Student: What part of YneQ, a protein from Bacillales, does this nanobody cover?
The target sequence is MAFGIKKEELNLWKAVVASGEVALLTHYWYDERFPQYNTVTKAGCSNRQKLIRWGKSHGLKEEWLHERECFPHFDLIGKQEEEIVQIERKSNNAVLINGIK
The starting nanobody is EVQLQASGGGLVQPGGSLRLSCAASGIISSFFLISWYRQAPGKQREVVATIFSNGLLNYQDSVEGRFTISRDMAKNTVYLQMNSLKPEDTAVYFCNANRLRNGSEEYWGQGTQVTVSS

Backbone model:
């Protein structure tokens, strides 16, 4: 069952991403197949090359990038998600839209 | 519309190996996750291996260490390498993809039979 973000948070994420900044939006997520995971984080930026450089600094591969939607983005889950969010909470190299996780 | 086609099944002796392929007509990086399921006769369909868009892997306990899910982005194909096969691995294997993190955009491939028999 997906829950835990507001429409305002999604709209803010879109606005920050459109401005050329890397932005992270985390939402609660549940799937009974994967009960050990409870969140997913979307990391996006309208500047594709900036997003790729940011992703590489966190060990993300360029080929994992979603490019078919309005903005390029990564979908993060699991330990990698947790580590990236904690790093960015301290470094502020990306804008964290909400405080989940 | 996305089409998934599973292949590579067959008859194999216990301890043997098979590699299943799931070819997608769309770009596989556009999916949040792709899974292999199996269904043995008289059993419920169950997920055995999953690859998430960020490369995270998840396995059913009974296959972990024996099965490996992987993908080839250039070929739009997901694989299941099955080693040390056991009679209890006998099932029809299906590939499945979820496009959205919380949506109902789910796609199924046709199944491929794996039979492990001495």
């Amino acid at each position: 069952m997906a829950f835990g973000i507001k429409k305002e948070e999604l709209n803010l994420w879109k606005a920050v991403v459109a401005s050329g900044e890397v932005a992270l939006l985390t939402h609660y997520w549940y799937d009974e197949r994967f009960p050990q995971y409870n969140t997913v984080t979307k990391a996006g930026c309208s500047n594709r090359q900036k997003l790729i450089r940011w992703g590489k600094s966190h060990g993300l591969k360029e080929e994992w990038l979603h490019e078919r939607e309005c903005f390029p983005h990564f979908d993060l889950i699991g330990k990698q998600e947790e580590e990236i969010v904690q790093i960015e909470r301290k470094s502020n190299n990306a804008v964290l839209i909400n405080g989940i996780k | 519309e996305v089409q998934l086609q599973a292949s590579g099944g067959g008859l194999v002796q216990p301890g043997g190996s098979l590699r299943l392929s799931c070819a997608a007509s769309g770009i596989i990086s556009s999916f949040f996750l792709i899974s292999w399921y199996r269904q043995a006769p008289g059993k419920q369909r169950e997920v055995v291996a999953t690859i998430f868009s960020n490369g995270l892997l998840n396995y059913q306990d009974s296959v972990e260490g024996r099965f490996t899910i992987s993908r080839d982005m250039a070929k739009n194909t997901v694989y299941l390498q099955m080693n040390s096969l056991k009679p209890e691995d006998t099932a029809v294997y299906f590939c499945n993809a979820n496009r959205l993190r919380n949506g109902s955009e789910e796609y199924w491939g046709q199944g491929t039979q794996v039979t492990v028999s001495s």

Tutor: It covers strands carrying the target's H27, W29, V40 and D75, a loop with R33, F34 and Y37, and nearby stretches around W64, R68 and I77. Numbering runs sequentially along each chain, without an antibody scheme. All structures and binding outcomes here are computed predictions, not measurements. Each trial is compared with the parent sequence, the best design up to that point.

Student: What does L to K at position 33, in CDR1, do?

Tutor: Predicted affinity decreases sharply. The binder's L33 rests against the target's F34, while the lysine variant has no reliable docking position. A positive charge probably suits neither that ring nor the target's neighbouring R33.

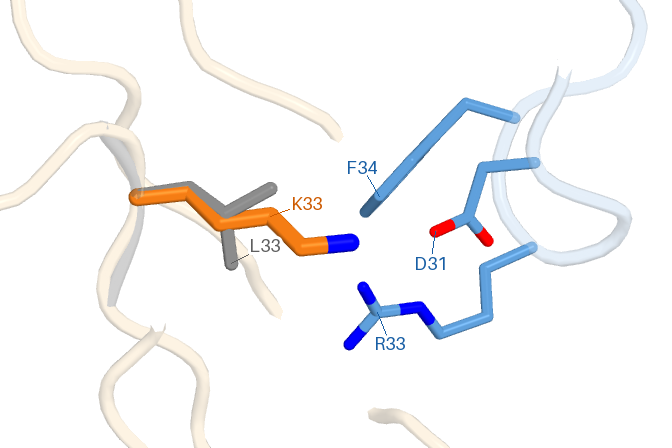
L to K at position 33, overlaid on the parent's pose near target D31, R33 and F34, with the old side chain gray, the new one orange and target residues blue. The close-ups each come from a single predicted structure, whose polar contacts are dashed; only those that persist from model to model count as bonds in the text.

Student: And L to F at position 56, in CDR2?

Tutor: It scores far below the parent sequence. Leucine lies against the target's Y37 and I77, and with phenylalanine the complex becomes uncertain. Both are hydrophobic, so size or shape is the likelier problem.

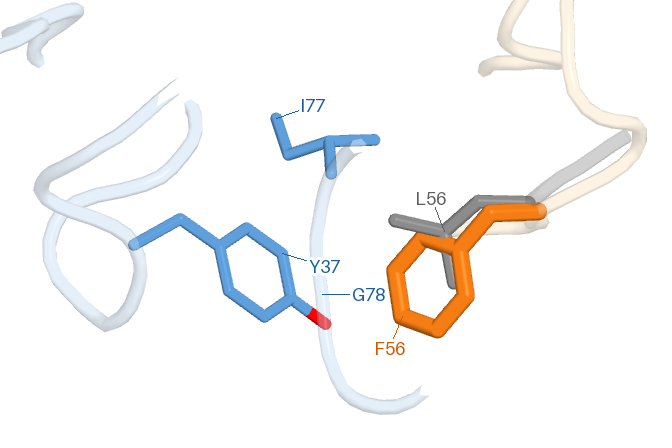
L to F at position 56, beside target Y37, I77 and G78.

Student: What about F to L at position 32 with N to F at position 54?

Tutor: Predicted affinity decreases steeply. The parent's F32 touches the target's W29, V40 and D75, while its N54 touches target L76 and hydrogen-bonds to Q80 and the I77 backbone. The variant cannot be placed reliably, and either mutation could be responsible.

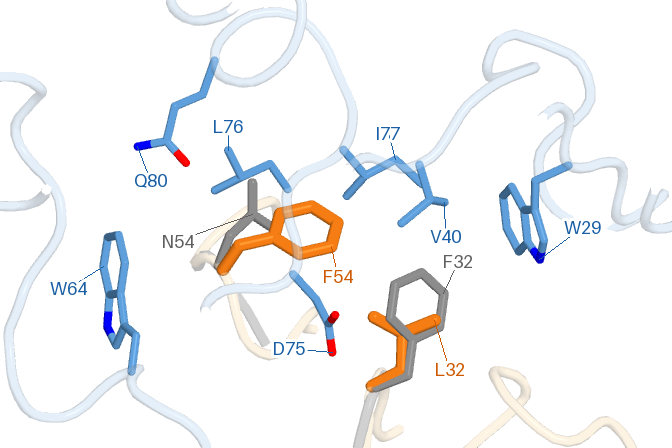
F to L at position 32 and N to F at position 54, overlaid on the parent's pose near target W29, V40, L76 and I77.

Student: Suppose CDR2 takes F to I at position 52 and S to Q at position 53.

Tutor: That pair scores far below the parent. The binder's F52 sits against the target's F34 and I77, whereas its S53 only grazes target W64, H66 and D75. No dependable arrangement emerges, so losing the ring and enlarging the serine are both suspects.

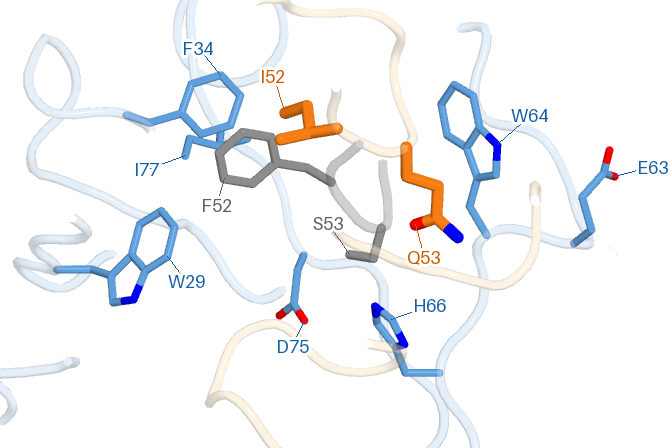
F to I at position 52 and S to Q at position 53, near target F34, W64, H66 and I77.

Student: How does S to L at position 35 fare with L to W at position 56?

Tutor: There is a large decrease in predicted affinity. The binder's S35 only brushes the target's R33 and F34, and the variant's placement is unresolved. Tryptophan may be too bulky beside target Y37 and I77, echoing phenylalanine, but its effect is not isolated.

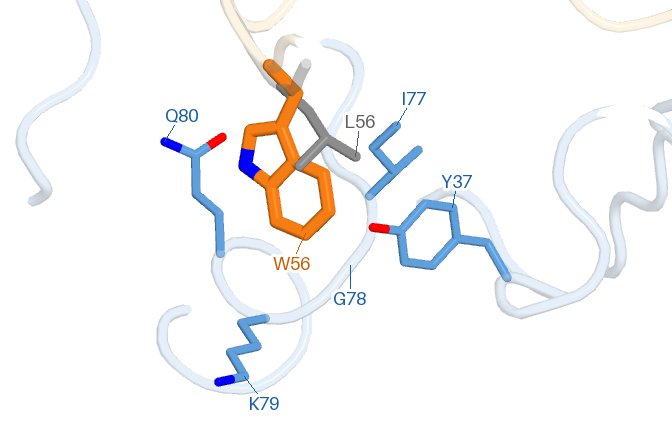
L to W at position 56, near target Y37, I77 and Q80.

Student: What happens with T to Y at position 50, in CDR2?

Tutor: It scores well below the parent. The small threonine fits against the target's F34, and tyrosine leaves no trustworthy model of the complex. There may be too little room for a ring.

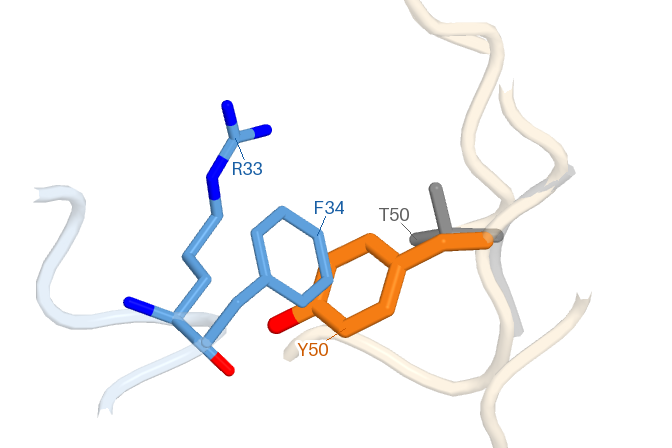
T to Y at position 50, overlaid on the parent's pose by target R33 and F34.

Student: And T to D at position 50?

Tutor: Predicted affinity again decreases greatly, and the docking is uncertain. Aspartate is small, but puts a charge where threonine meets the target's F34. Together, these two trials suggest a site needing something both compact and uncharged.

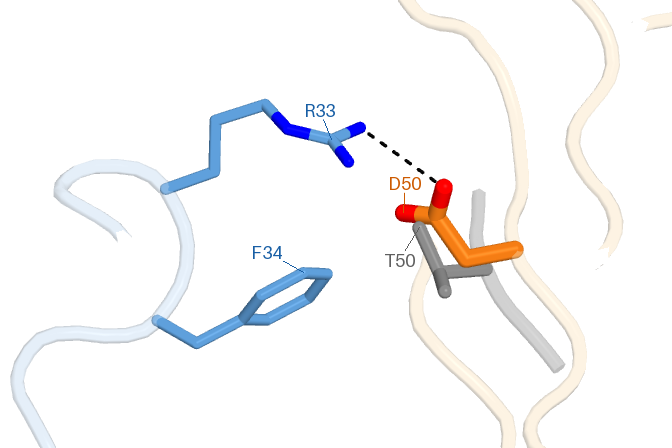
T to D at position 50, next to target R33 and F34.

Student: What comes of S to P at position 29 with F to I at position 32, both in CDR1?

Tutor: The variant scores below the parent. The binder's S29 makes a backbone hydrogen bond to the target's H66, which proline loses, merely skimming target R68 and E69. Isoleucine keeps contact with target D75 but misses W29 and V40. Other contacts shift too, and either loss could matter.

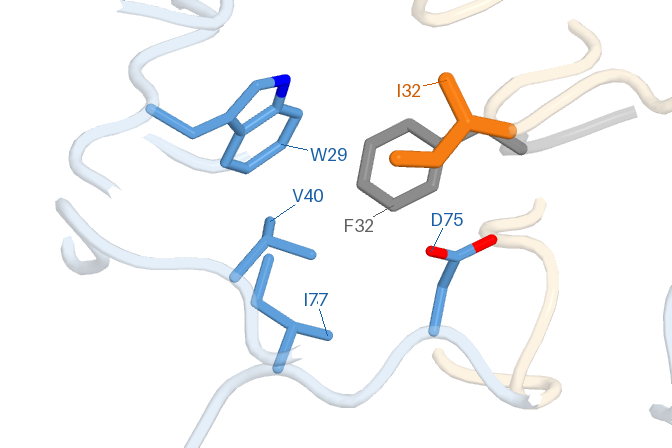
F to I at position 32, among target W29, V40, D75 and I77.

Student: What about L to F at position 33 with R to H at position 101, in CDR3?

Tutor: Predicted affinity increases, and this becomes the parent sequence. The binder's F33 reaches the target's W29 as well as F34, plausibly a good aromatic match. Histidine gives up arginine's salt bridge to target D75 and hydrogen bonds to H27 and W29, but also removes a positive charge near target K42. Meanwhile the binder's E106 gains a salt bridge to target R33. Neither mutation can take sole credit.

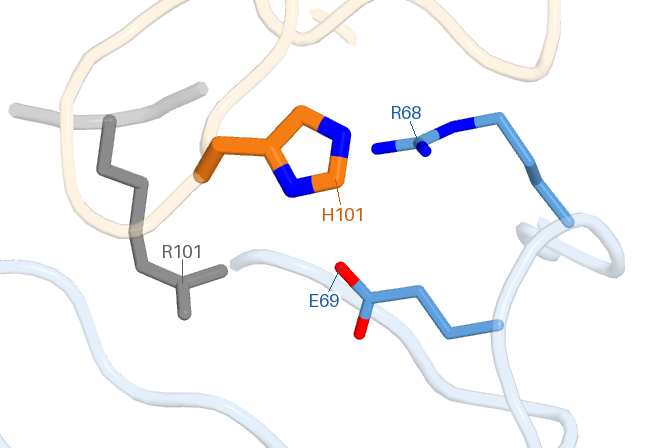
R to H at position 101, with the old binder laid onto the new pose near target R68 and E69.

Student: On this parent, what does L to F at position 56 do?

Tutor: It scores far below the parent here too. The ring keeps the target's Y37 and I77 and adds G78 and Q80, but the binder's N54 loses its hydrogen bond to the target's I77 backbone. The bulk may disturb CDR2 despite touching more surface.

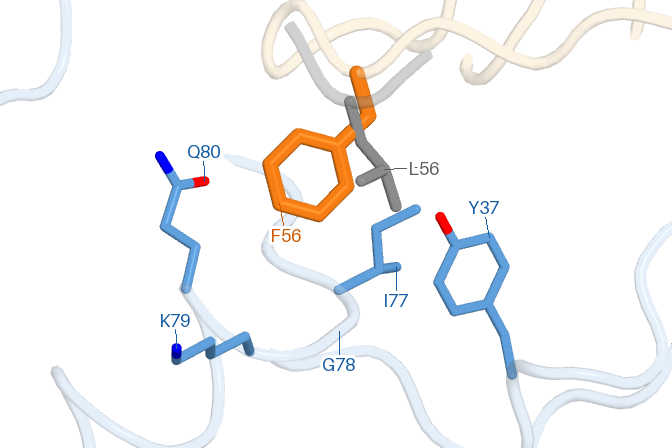
L to F at position 56, against target Y37, I77, G78 and Q80.

Student: And H to G at position 101?

Tutor: Predicted affinity is about unchanged, so histidine stays. It only grazes the target's R68 and E69, and glycine only grazes target A2. The binder's L100 loses contact with target V40, yet the histidine side chain appears to contribute little.

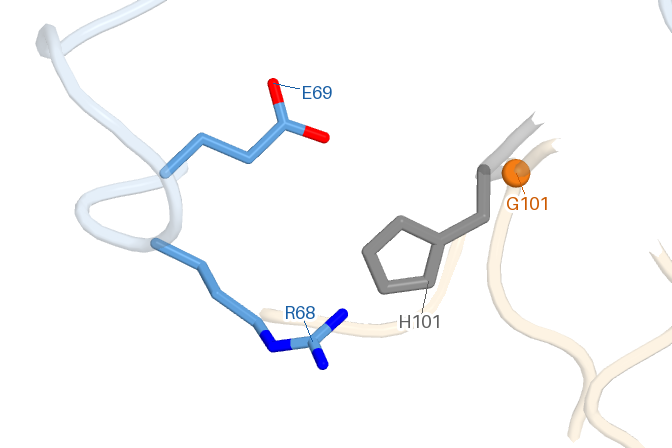
H to G at position 101, near target R68 and E69.

Student: How about S to D at position 30 with R to H at position 99?

Tutor: The pair scores level with the parent and is not kept. Aspartate retains serine's contact with the target's R68 and adds a hydrogen bond to the target's E67 backbone. Histidine rests against that same arginine, easing a like-charge pairing. The contacts look favorable and do not explain the flat result.

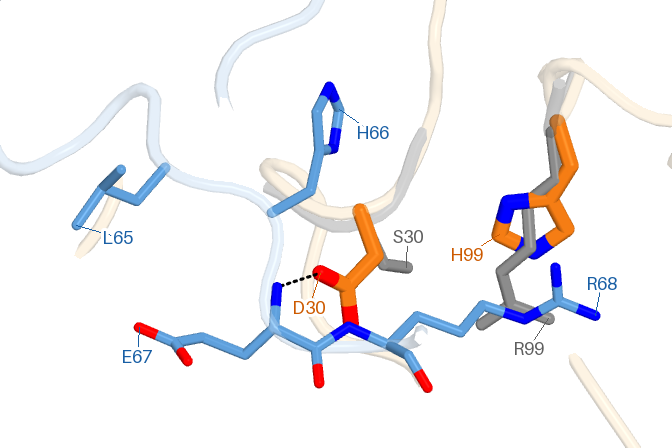
S to D at position 30 and R to H at position 99, around target E67 and R68.

Student: What follows from F to W at position 32 with L to F at position 100?

Tutor: Predicted affinity decreases. Tryptophan touches the same target residues as the parent's F32: W29, V40, D75 and I77. At binder position 100, leucine lies on the target's H27 and V40, but phenylalanine moves to target R68 and E69. That relocation or the larger ring at position 32 could be the cost.

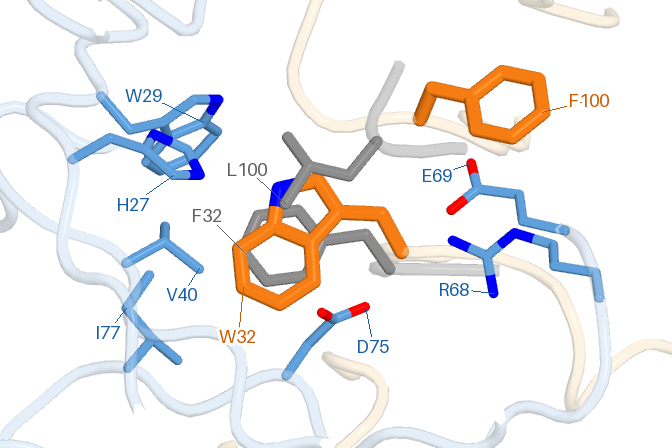
F to W at position 32 and L to F at position 100, with target H27, W29, V40, R68 and E69.

Student: What does F to I at position 52 do alone?

Tutor: It scores far below the parent. The binder's F52 now spans the target's F34, Y37 and I77, and with isoleucine no convincing complex forms in the prediction. This mutation is isolated, so being hydrophobic seems insufficient here; the broad, flat ring probably matters.

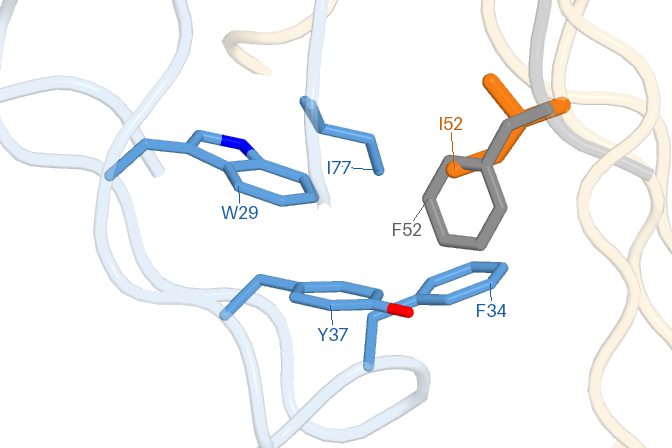
F to I at position 52, among target W29, F34, Y37 and I77.

Student: And S to L at position 53 with N to Y at position 102?

Tutor: The result is a decrease in predicted affinity. In this parent, S53 hydrogen-bonds to the target's H66 and D75 backbone. Leucine trades those bonds for contact with target W64, and the binder's S29 also loses its bond to target H66. Tyrosine reaches target A2, where asparagine has no lasting contact. The lost bonds are a plausible cause, though not isolated.

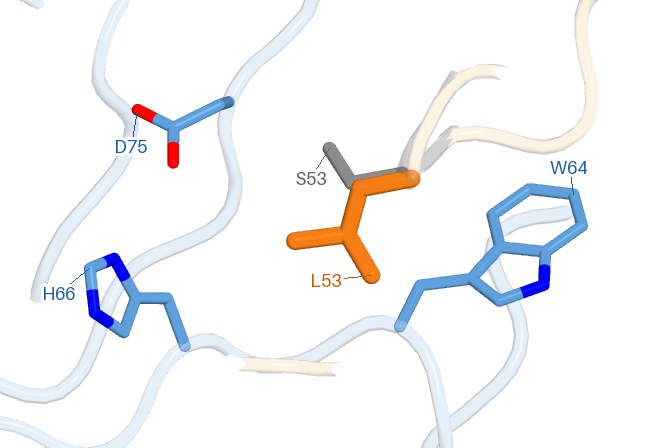
S to L at position 53, near target W64, H66 and D75.

Student: What about S to E at position 104, in CDR3?

Tutor: It scores about the same, and the parent stands. Serine hardly meets the target's M1 and W29, while glutamate hydrogen-bonds to W29 and the M1 backbone. Such bonds may merely replace ones to water.

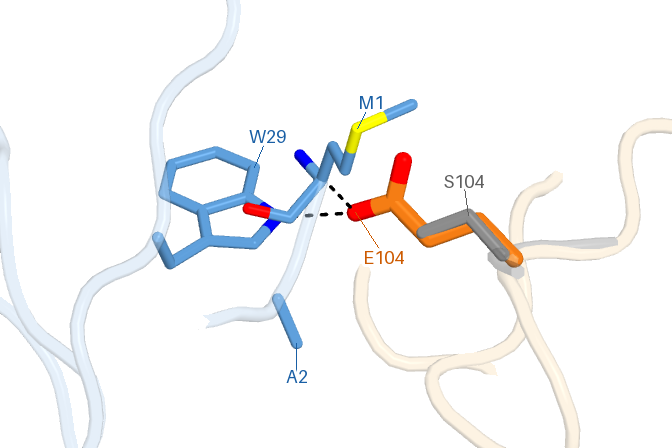
S to E at position 104, near target M1, A2 and W29.

Student: How does N to I at position 54 fare?

Tutor: Predicted affinity increases, and the mutation is carried forward. Asparagine touches the target's W64 and hydrogen-bonds to Q80 and the I77 backbone. Isoleucine gives up those bonds and nestles against target W64, L76 and I77, a hydrophobic patch that apparently suits it better. The earlier phenylalanine here came with another mutation, so tolerance for a ring remains unclear.

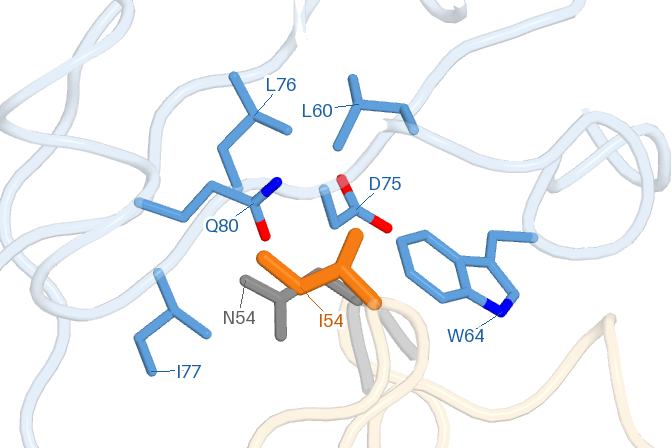
N to I at position 54, among target W64, L76, I77 and Q80.

Student: And S to D at position 30 with N to V at position 58?

Tutor: This scores above the parent and replaces it. Aspartate, like serine, lies against the target's R68. Valine, in CDR2, exchanges a hydrogen bond to the target's Y37 for nonpolar contact with that ring and F34, while the binder's L56 loses touch with target I77. The earlier pair containing D30 changes little, which hints at valine as the cause without proving it.

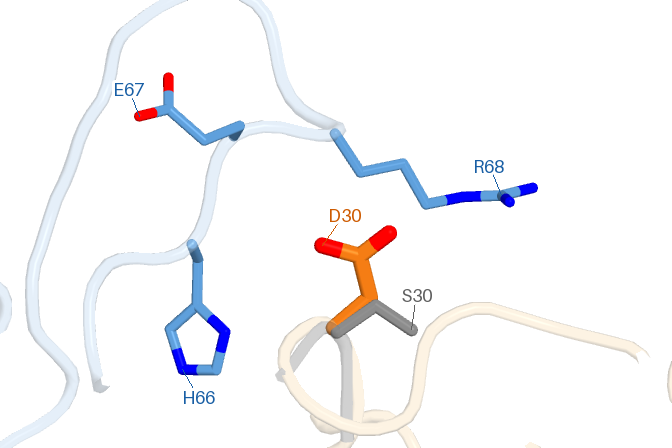
S to D at position 30, beside target H66, E67 and R68.

Student: Which design is best overall?

Tutor: That one, carrying D30, F33, I54, V58 and H101. It scores far above the start, with a confidently predicted interface.
Its sequence is EVQLQASGGGLVQPGGSLRLSCAASGIISDFFFISWYRQAPGKQREVVATIFSIGLLVYQDSVEGRFTISRDMAKNTVYLQMNSLKPEDTAVYFCNANRLHNGSEEYWGQGTQVTVSS

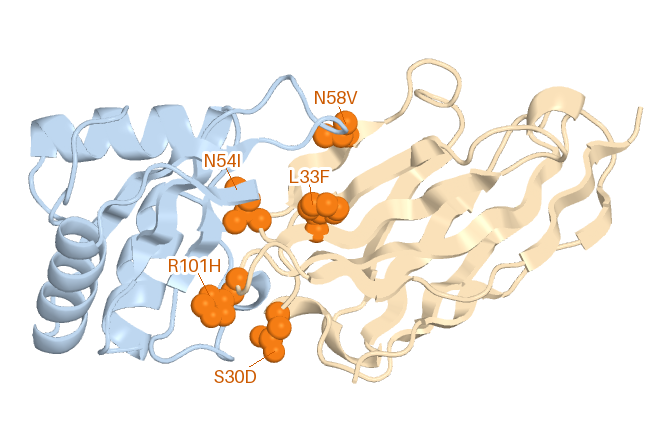
The final complex, with the target pale blue, the binder pale orange and side chains differing from the start as orange spheres.

Student: So what does this target want from a binder?

Tutor: The predictions favor closely fitted nonpolar side chains from CDR1 and CDR2. Around the target's F34, Y37 and I77, that means an aromatic ring at binder position 52, compact threonine at 50 and leucine at 56, with isoleucine at 54 against the target's W64 and L76. Phenylalanines at binder positions 32 and 33 and valine at 58 also appear suitable, though that evidence comes from paired mutations.

The best design also keeps hydrogen bonds from its S29 and S53 to the target's H66, and a salt bridge from its E106 to the target's R33. Binder positions 101 and 104 seem more forgiving. The predictions argue against lysine at binder position 33, aspartate or tyrosine at 50, a ring at 56 and losing the ring at 52.